# Antibody Fv design against a DUF7716 domain-containing protein

Target sequence: MKTIKGFDGLLVIYKELEDAMGFFVDPDFKNEINCINDATYYLSETRDEDFDMEEMEDEYKTWLDYQTFRAIIDNKLEHHPNATRDELLEAVVYYLEEDDFLD

Starting Fv, with the heavy chain (HC) and light chain (LC) each numbered sequentially: VH: EVQLVQSGAEVKKPGSSVKVSCKASGYTFSNSSISWVRQAPGQGLEWMGEIVLVFETIYYAQKFQGRVTITADESTSTAYMELSSLRSEDTAVYYCAREPLLEEEDSLYWGQGTLVTVSS VL: NFMLTQPHSVSESPGKTVTISCTRSSGDISRNYVQWYQQRPGSAPTTVIYRHTERQSGVPDRFSGSIDSSSNSASLTISGLKTEDEADYYCQSYDSSERISVFGGGTKLTVL

Predicted starting complex, target first:
């Protein structure tokens, strides 16, 4: 399990890991831009960790699985290779609201 | 070990510019942010801005917007802060500070400081 | 924007306990991590506490950090005061809406 500081930390994970299981957040997390920006994220790296964290509903709330997060960032960068950090954040927020990619 | 080593002290005339360097070692440079903080004689710490290295996102304190430029060179693990249109009130010690983005990297480190004196 | 308010100075005798407060003027103190820095005269600041409560490596366990949501404040507590603890102490946190760092005004600790 990795503990990650904010959206910038998620982008470090994106650049350093090609595969993992899923992201979790604190139970009071909200899918709002400021919360996504500043939240603490927890990454399950194995199926066993992912299963254990899913069972700990008082401590962990499921957020995005790793491959979904990666796909959102990959799609944005494919269409806009010079996308800024804020444009990547917008793409994640859009996906969470619309269940679709923002090009 | 973890180190932030800054460039040496400088004496500048009003209206000129100064560029302070901050060389990082002992960490993965891209997994952090570098902040610039100054301290005028007898005063507290004043945040100037930061660069978040992973996508080179730069934030500036409003007071310094338009006068400060923060950059980084990942190939040399070095951050830079340039302050232009210097005034006597810009005389201060300038610090860089490193903050990790992953909690396994729990070390918050400061450079040794760079004295910049602006005198006519 | 918000401010972090610290007492200008505090003093206490060797062996005693002191608490330095850091009150956030707006927004919830618990939503952005609070750091504490120690600065001895003529030296660069050093980190003593990060992420509200975590001690930096090499910092004695007599230093502790806490937050209190009801007063919207953070606290640095130093027990078993030693003369070497005499320094300026700064709290720091983040302004999420402006994406900037904010420092408290600093507290001068005198050990008498």
């Amino acid at each position: 399990m990795k503990t990650i500081k904010g959206f910038d930390g998620l982008l470090v994970i994106y650049k350093e890991l090609e595969d993992a299981m899923g992201f979790f957040v604190d139970p009071d997390f909200k899918n709002e831009i400021n919360c996504i920006n500043d939240a603490t994220y927890y990454l399950s790296e194995t199926r066993d960790e992912d299963f254990d964290m899913e069972e700990m509903e008082d401590e962990y709330k499921t957020w995005l699985d790793y491959q979904t997060f990666r796909a959102i960032i990959d799609n944005k960068l494919e269409h806009h290779p010079n996308a800024t950090r804020d444009e990547l954040l917008e793409a994640v927020v859009y996906y969470l609201e619309e269940d679709d990619f923002l090009d | 070990e973890v180190q932030l080593v800054q460039s040496g002290a400088e004496v500048k005339k009003p209206g000129s510019s100064v560029k302070v360097s901050c060389k990082a070692s002992g960490y993965t440079f891209s997994n952090s942010s570098i902040s610039w903080v100054r301290q005028a004689p007898g005063q507290g710490l004043e945040w100037m801005g930061e660069i978040v290295l992973v996508f080179e996102t730069i934030y500036y304190a409003q007071k310094f917007q338009g006068r400060v430029t923060i950059t980084a060179d990942e190939s040399t693990s070095t951050a830079y802060m340039e302050l232009s249109s210097l005034r006597s009130e810009d005389t201060a010690v300038y610090y860089c500070a490193r903050e990790p983005l992953l909690e396994e990297e729990d070390s918050l480190y400061w450079g040794q400081g760079t004295l910049v004196t602006v005198s006519s | 924007n918000f401010m972090l308010t610290q007492p200008h100075s505090v003093s206490e005798s060797p062996g005693k306990t002191v608490t330095i407060s850091c009150t956030r003027s707006s927004g919830d103190i618990s939503r952005n991590y609070v750091q504490w820095y120690q600065q001895r005269p003529g030296s660069a600041p050093t980190t003593v506490i990060y992420r509200h409560t975590e001690r930096q490596s090499g910092v004695p366990d007599r230093f502790s950090g806490s937050i209190d949501s009801s007063s919207n404040s953070a606290s640095l507590t130093i027990s078993g005061l030693k003369t070497e603890d005499e320094a300026d102490y700064y709290c720091q946190s983040y302004d999420s809406s402006e994406r900037i760092s904010v420092f408290g005004g600093g507290t001068k600790l005198t050990v008498l």

All structures and binding effects described here are computed and would need experiments to confirm them.

## CDR-H2 near target D8

HC V52K is strongly disfavored by the calculation. The valine, in CDR-H2, rests against target D8, and the lysine keeps that contact while adding a salt bridge to it. Meanwhile LC R99 loses its salt bridges to target D8 and D38 and pairs with target D86 instead. The lysine may be competing for a carboxylate that already has a partner.

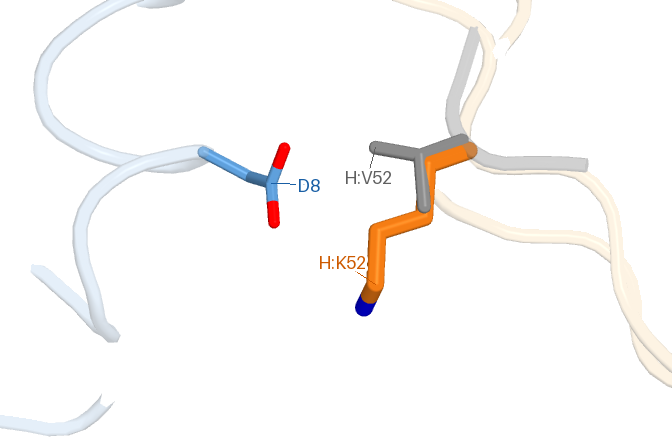
HC V52K beside target D8, with the old side chain in gray, the new one in orange and the target residue in blue. Throughout, dashed lines are the polar contacts of just the one model drawn; the description keeps to bonds found in a majority of the models.

With HC S30L + HC V52R, predicted affinity is far lower than for the starting design, which remains the incumbent. HC S30, in CDR-H1, only grazes target V12, and the variant cannot be placed reliably, so its contacts are unknown. The result fits a dislike of positive charge at HC 52, although the leucine may also contribute.

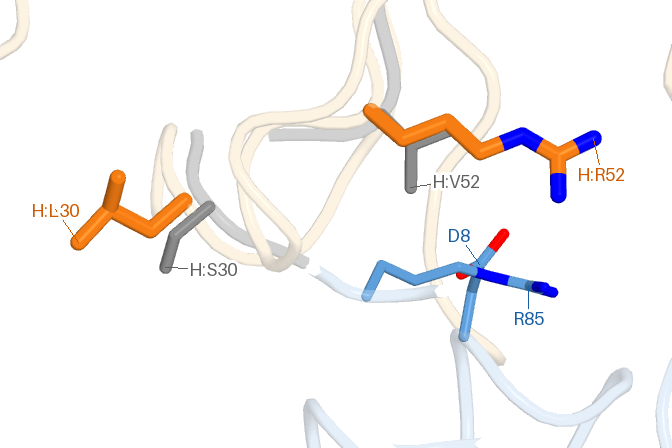
HC S30L + HC V52R laid onto the incumbent's pose, with target D8 and R85.

## CDR-H3 and its neighboring loops

The calculation heavily disfavors HC L102E. This CDR-H3 leucine lies on a hydrophobic patch formed by target I4, V12 and I13, and the glutamate variant has no dependable binding mode. A carboxylate there would probably have to shed water without gaining a polar partner.

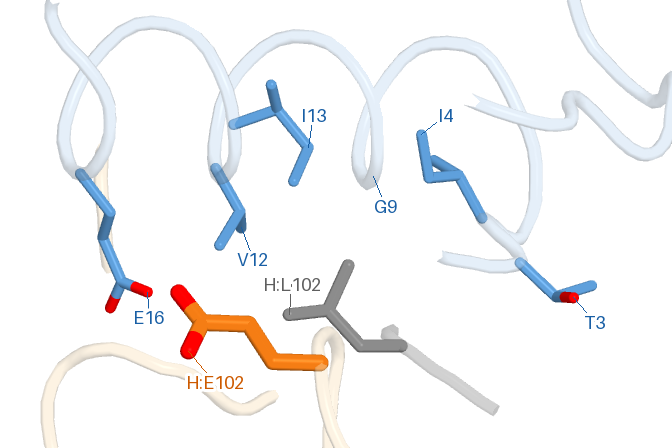
HC L102E laid onto the incumbent's pose, among target T3, I4, G9, V12, I13 and E16.

HC L101D + LC R99N gives much lower predicted affinity. In the incumbent, HC L101 makes a backbone-to-backbone hydrogen bond with target K5 and touches target D8 and V12, while LC R99, in CDR-L3, forms salt bridges with target D8 and D38. The variant's placement is uncertain. Adding an acid and removing a base both seem ill suited to this acidic surface, but their effects cannot be separated.

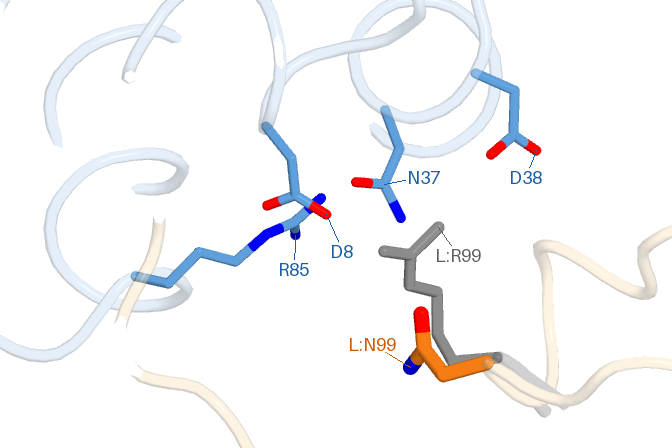
LC R99N laid onto the incumbent's pose, with target D8, N37, D38 and R85.

For HC F55P + HC E103L, predicted affinity is about unchanged, and neither mutation is kept. In CDR-H2, the proline trades the phenylalanine's contacts with target L11, K15 and L88 for contact with target R85. In CDR-H3, the leucine preserves the backbone hydrogen bond to target T3 and also reaches target I4 and K5. Elsewhere, HC E99 and LC Y94 come against target K5, and HC N31 loses its hydrogen bond to target E16. Gains and losses may cancel.

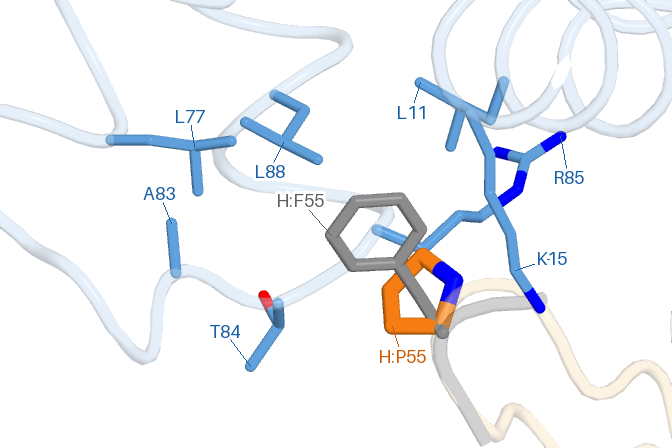
HC F55P with nearby target residues, including L11, K15, R85 and L88.

LC R99K is neither favored nor disfavored by the calculation, so the arginine stays. The lysine gives up the salt bridges to target D8 and D38 and the contact with target N37, while remaining near the like charge of target R85. The contacts do not explain why this costs so little. Positive charge in the vicinity may matter more than exact pairing.

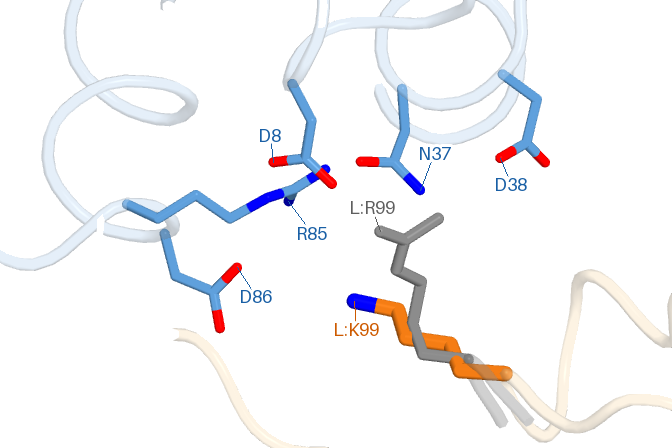
LC R99K with target D8, N37, D38, R85 and D86.

Predicted affinity is higher with HC E103D + LC Y33R, which becomes the incumbent. The shorter acid keeps both the packing and the backbone hydrogen bond with target T3. In CDR-L1, a tyrosine that only brushes target T40 becomes an arginine near target K5, another positive charge. These contacts offer no clear reason for the gain, and neither mutation can be credited alone.

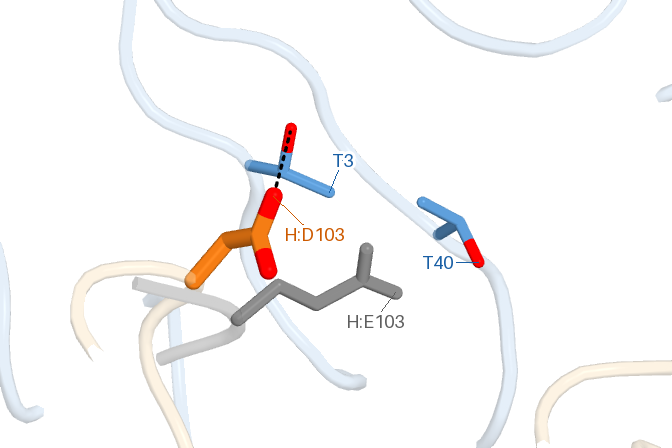
HC E103D with target T3 and T40.

## CDR-H2 and CDR-L1 against the target's helices

HC V52F is favored by the calculation and is carried forward. Like the valine, the phenylalanine lies against target D8. The gain comes even though HC E99 loses its salt bridge to target K5 and HC L101 no longer touches target V12. Set beside the lysine and arginine variants, this suggests that the site has room for a larger side chain and prefers an uncharged one.

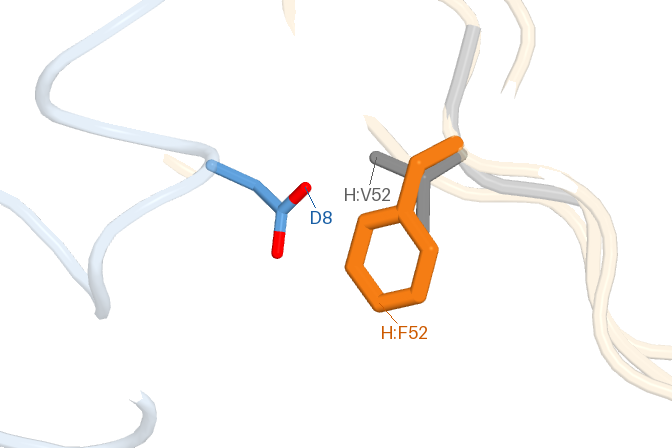
HC V52F beside target D8.

LC N32K lowers predicted affinity relative to the new incumbent. The CDR-L1 asparagine hardly reaches target D38, whereas the lysine forms a salt bridge with it, and HC E99 regains its bridge to target K5. However, LC R99 loses its bridge to target D8, LC S96 leaves target N34, and the acidic LC E98 ends up near target D38. The new ion pair may not repay the disturbance to CDR-L3.

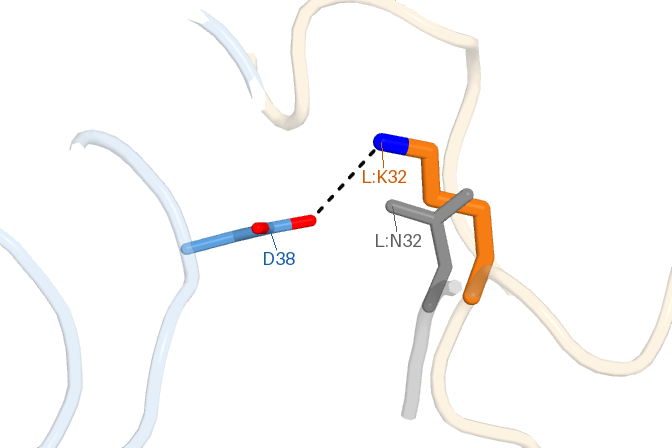
LC N32K beside target D38.

HC F55E + HC L101K is disfavored by a wide margin in the calculation. The incumbent's HC F55 sits among target L11, K15, L77 and L88, and its HC L101 lies against target D8. No trustworthy pose emerges for the variant. Both mutations put charge where a nonpolar side chain meets the target, so either could carry a desolvation cost.

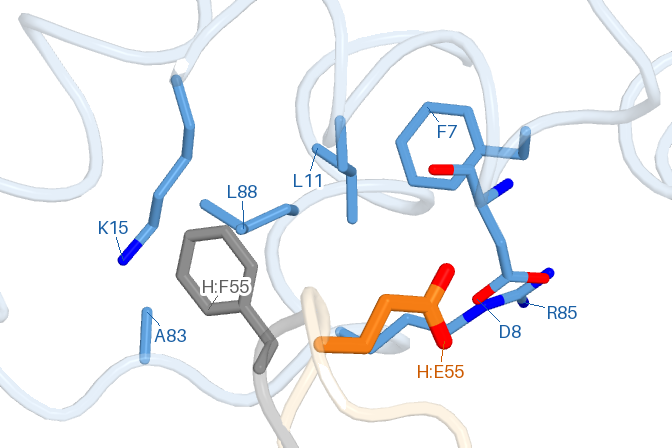
HC F55E laid onto the incumbent's pose, with target residues including L11, K15, R85 and L88.

LC R33H leaves predicted affinity essentially level, and the arginine is retained. In the current incumbent, LC R33 forms a salt bridge with target D38, whereas the histidine only skims target T40. Target K5 gains a salt bridge from HC E99 and a hydrogen bond from LC Y94, which may make up for the loss.

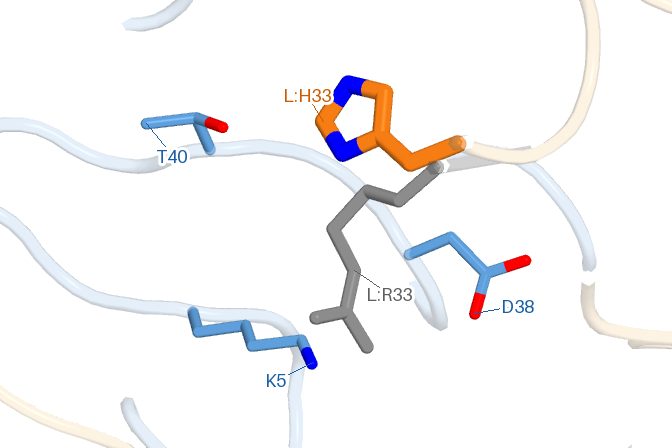
LC R33H with target K5, D38 and T40.

The calculation favors HC F55P on its own, and it joins the incumbent. The proline keeps contact with target L88 and adds target R85, but gives up target L11, K15 and L77. HC V54 also loses touch with target L11. Contacts alone do not account for the gain, though proline may steady the loop by restricting its backbone. Its earlier neutral result came alongside HC E103L and in a different background, either of which could have masked a benefit.

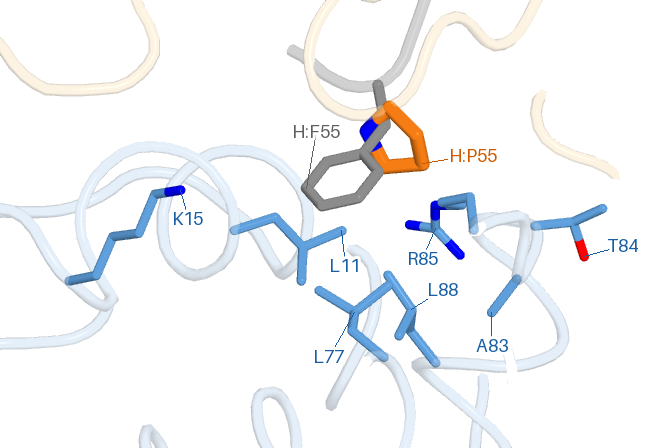
HC F55P among target L11, K15, L77, A83, T84, R85 and L88.

Predicted affinity holds steady with HC T57S, which is not adopted. Threonine and serine both rest against target R85, so the extra methyl group at this CDR-H2 position appears to add little.

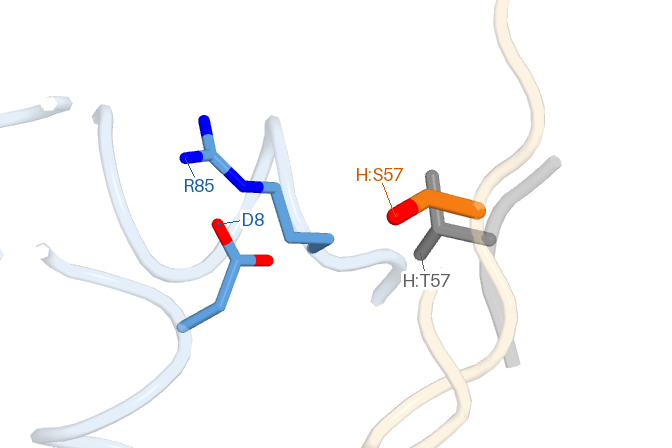
HC T57S with target D8 and R85.

## The light chain around target N37 and D38

LC R99W sends predicted affinity far lower. The incumbent's arginine pairs with target D8 and lies against target N37, while the tryptophan variant has no well-defined pose. Lysine is tolerated here and asparagine belongs to a strongly disfavored pair, which suggests a need for a flexible, positive side chain. The bulk of the indole could also be at fault.

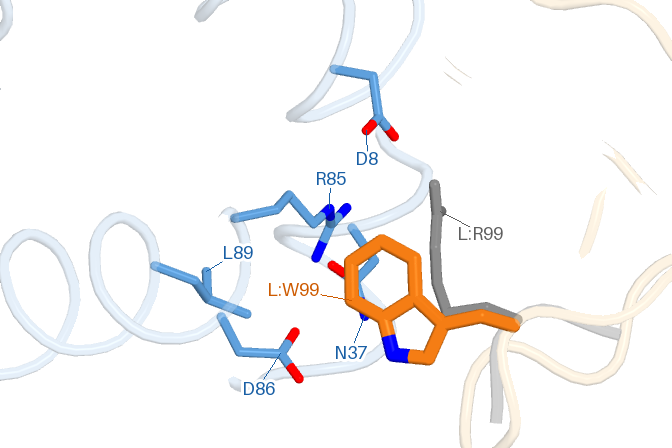
LC R99W laid onto the incumbent's pose, with target D8, N37, R85, D86 and L89.

The reversion LC R33Y makes no appreciable difference to predicted affinity, and the incumbent stands. The arginine's packing and salt bridge with target D38 disappear, and the tyrosine finds no lasting partner. LC R31 also loses a salt bridge to target E32, while HC V54 regains contact with target L11 and K15. Arginine therefore seems dispensable at LC 33 in this background. That hints at a role for HC E103D in the earlier gain, but no variant tests it alone.

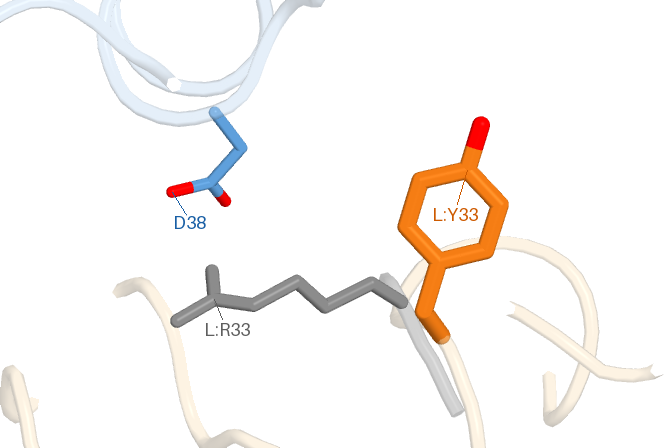
LC R33Y beside target D38.

## CDR-H1 and CDR-H3 near target D8 and V12

HC N31L + HC L101I is sharply disfavored by the calculation. In the incumbent, HC N31 touches target V12, and HC L101 touches target D8 while its backbone bonds to that of target K5. The variant's binding mode is unresolved. A beta-branched isoleucine might strain that backbone pairing, or leucine might fit poorly in place of the polar asparagine, and the result cannot distinguish the two.

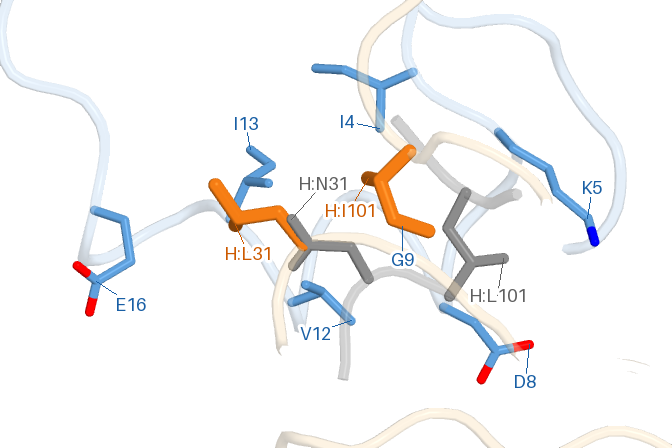
HC N31L + HC L101I with target I4, K5, D8, G9, V12, I13 and E16.

## CDR-L3 along target N34 to D38

With LC S96F, predicted affinity is lower. The serine nestles against target N34 and D38, with a hydrogen bond to target D38 and a backbone hydrogen bond to target N37. Phenylalanine touches target N37 and D38 but makes neither bond. This polar surface probably suits a small hydroxyl-bearing residue better than a large ring.

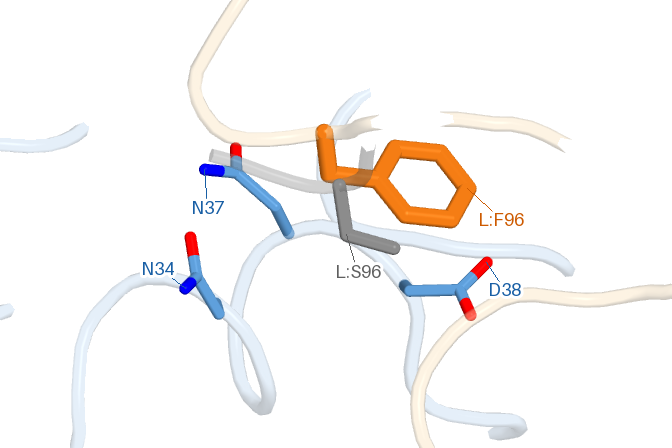
LC S96F with target N34, N37 and D38.

## The whole interface

The best design carries HC V52F + HC F55P + HC E103D + LC Y33R. Its predicted affinity is far higher than that of the starting design, and its interface is modelled with confidence.

Final Fv: VH: EVQLVQSGAEVKKPGSSVKVSCKASGYTFSNSSISWVRQAPGQGLEWMGEIFLVPETIYYAQKFQGRVTITADESTSTAYMELSSLRSEDTAVYYCAREPLLDEEDSLYWGQGTLVTVSS VL: NFMLTQPHSVSESPGKTVTISCTRSSGDISRNRVQWYQQRPGSAPTTVIYRHTERQSGVPDRFSGSIDSSSNSASLTISGLKTEDEADYYCQSYDSSERISVFGGGTKLTVL

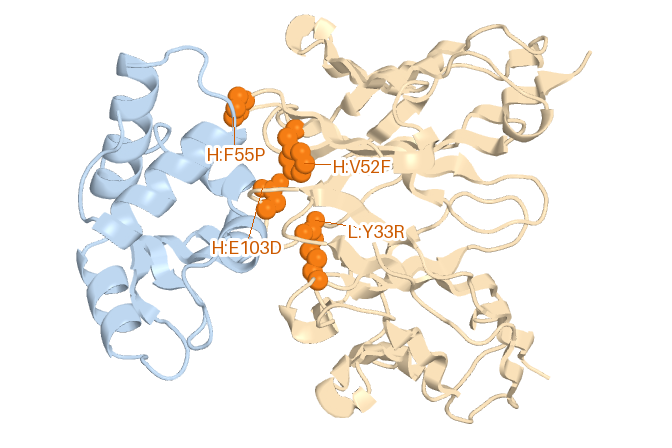
The final complex, with the target in pale blue, the binder in pale orange and the side chains that differ from the start as orange spheres.

The predictions favor a binder whose CDR-H3 sets the hydrophobic HC L102 on target I4, G9, V12 and I13, and pairs the backbone of HC L101 with target K5. Leucine is the safest choice at HC 101, although every replacement comes with a second mutation. In CDR-H2, they favor an uncharged aromatic at HC 52 against target D8, and proline at HC 55 against target R85 and L88.

On the light chain, the predictions favor a small hydrogen-bonding residue at LC 96, beside target N37 and D38, and arginine or lysine at LC 99. HC D103 and LC R33 are favored as a pair, though LC 33 also accepts histidine or tyrosine. HC 57 takes threonine or serine.

The calculations argue against an acid at HC 102, positive charge at HC 52, and large aromatics at LC 96 or LC 99. They also caution against adding a salt bridge without checking its neighbors: lysine at HC 52 or LC 32 pairs with a target aspartate, yet in each case LC R99 loses its bridge to target D8 and predicted affinity falls.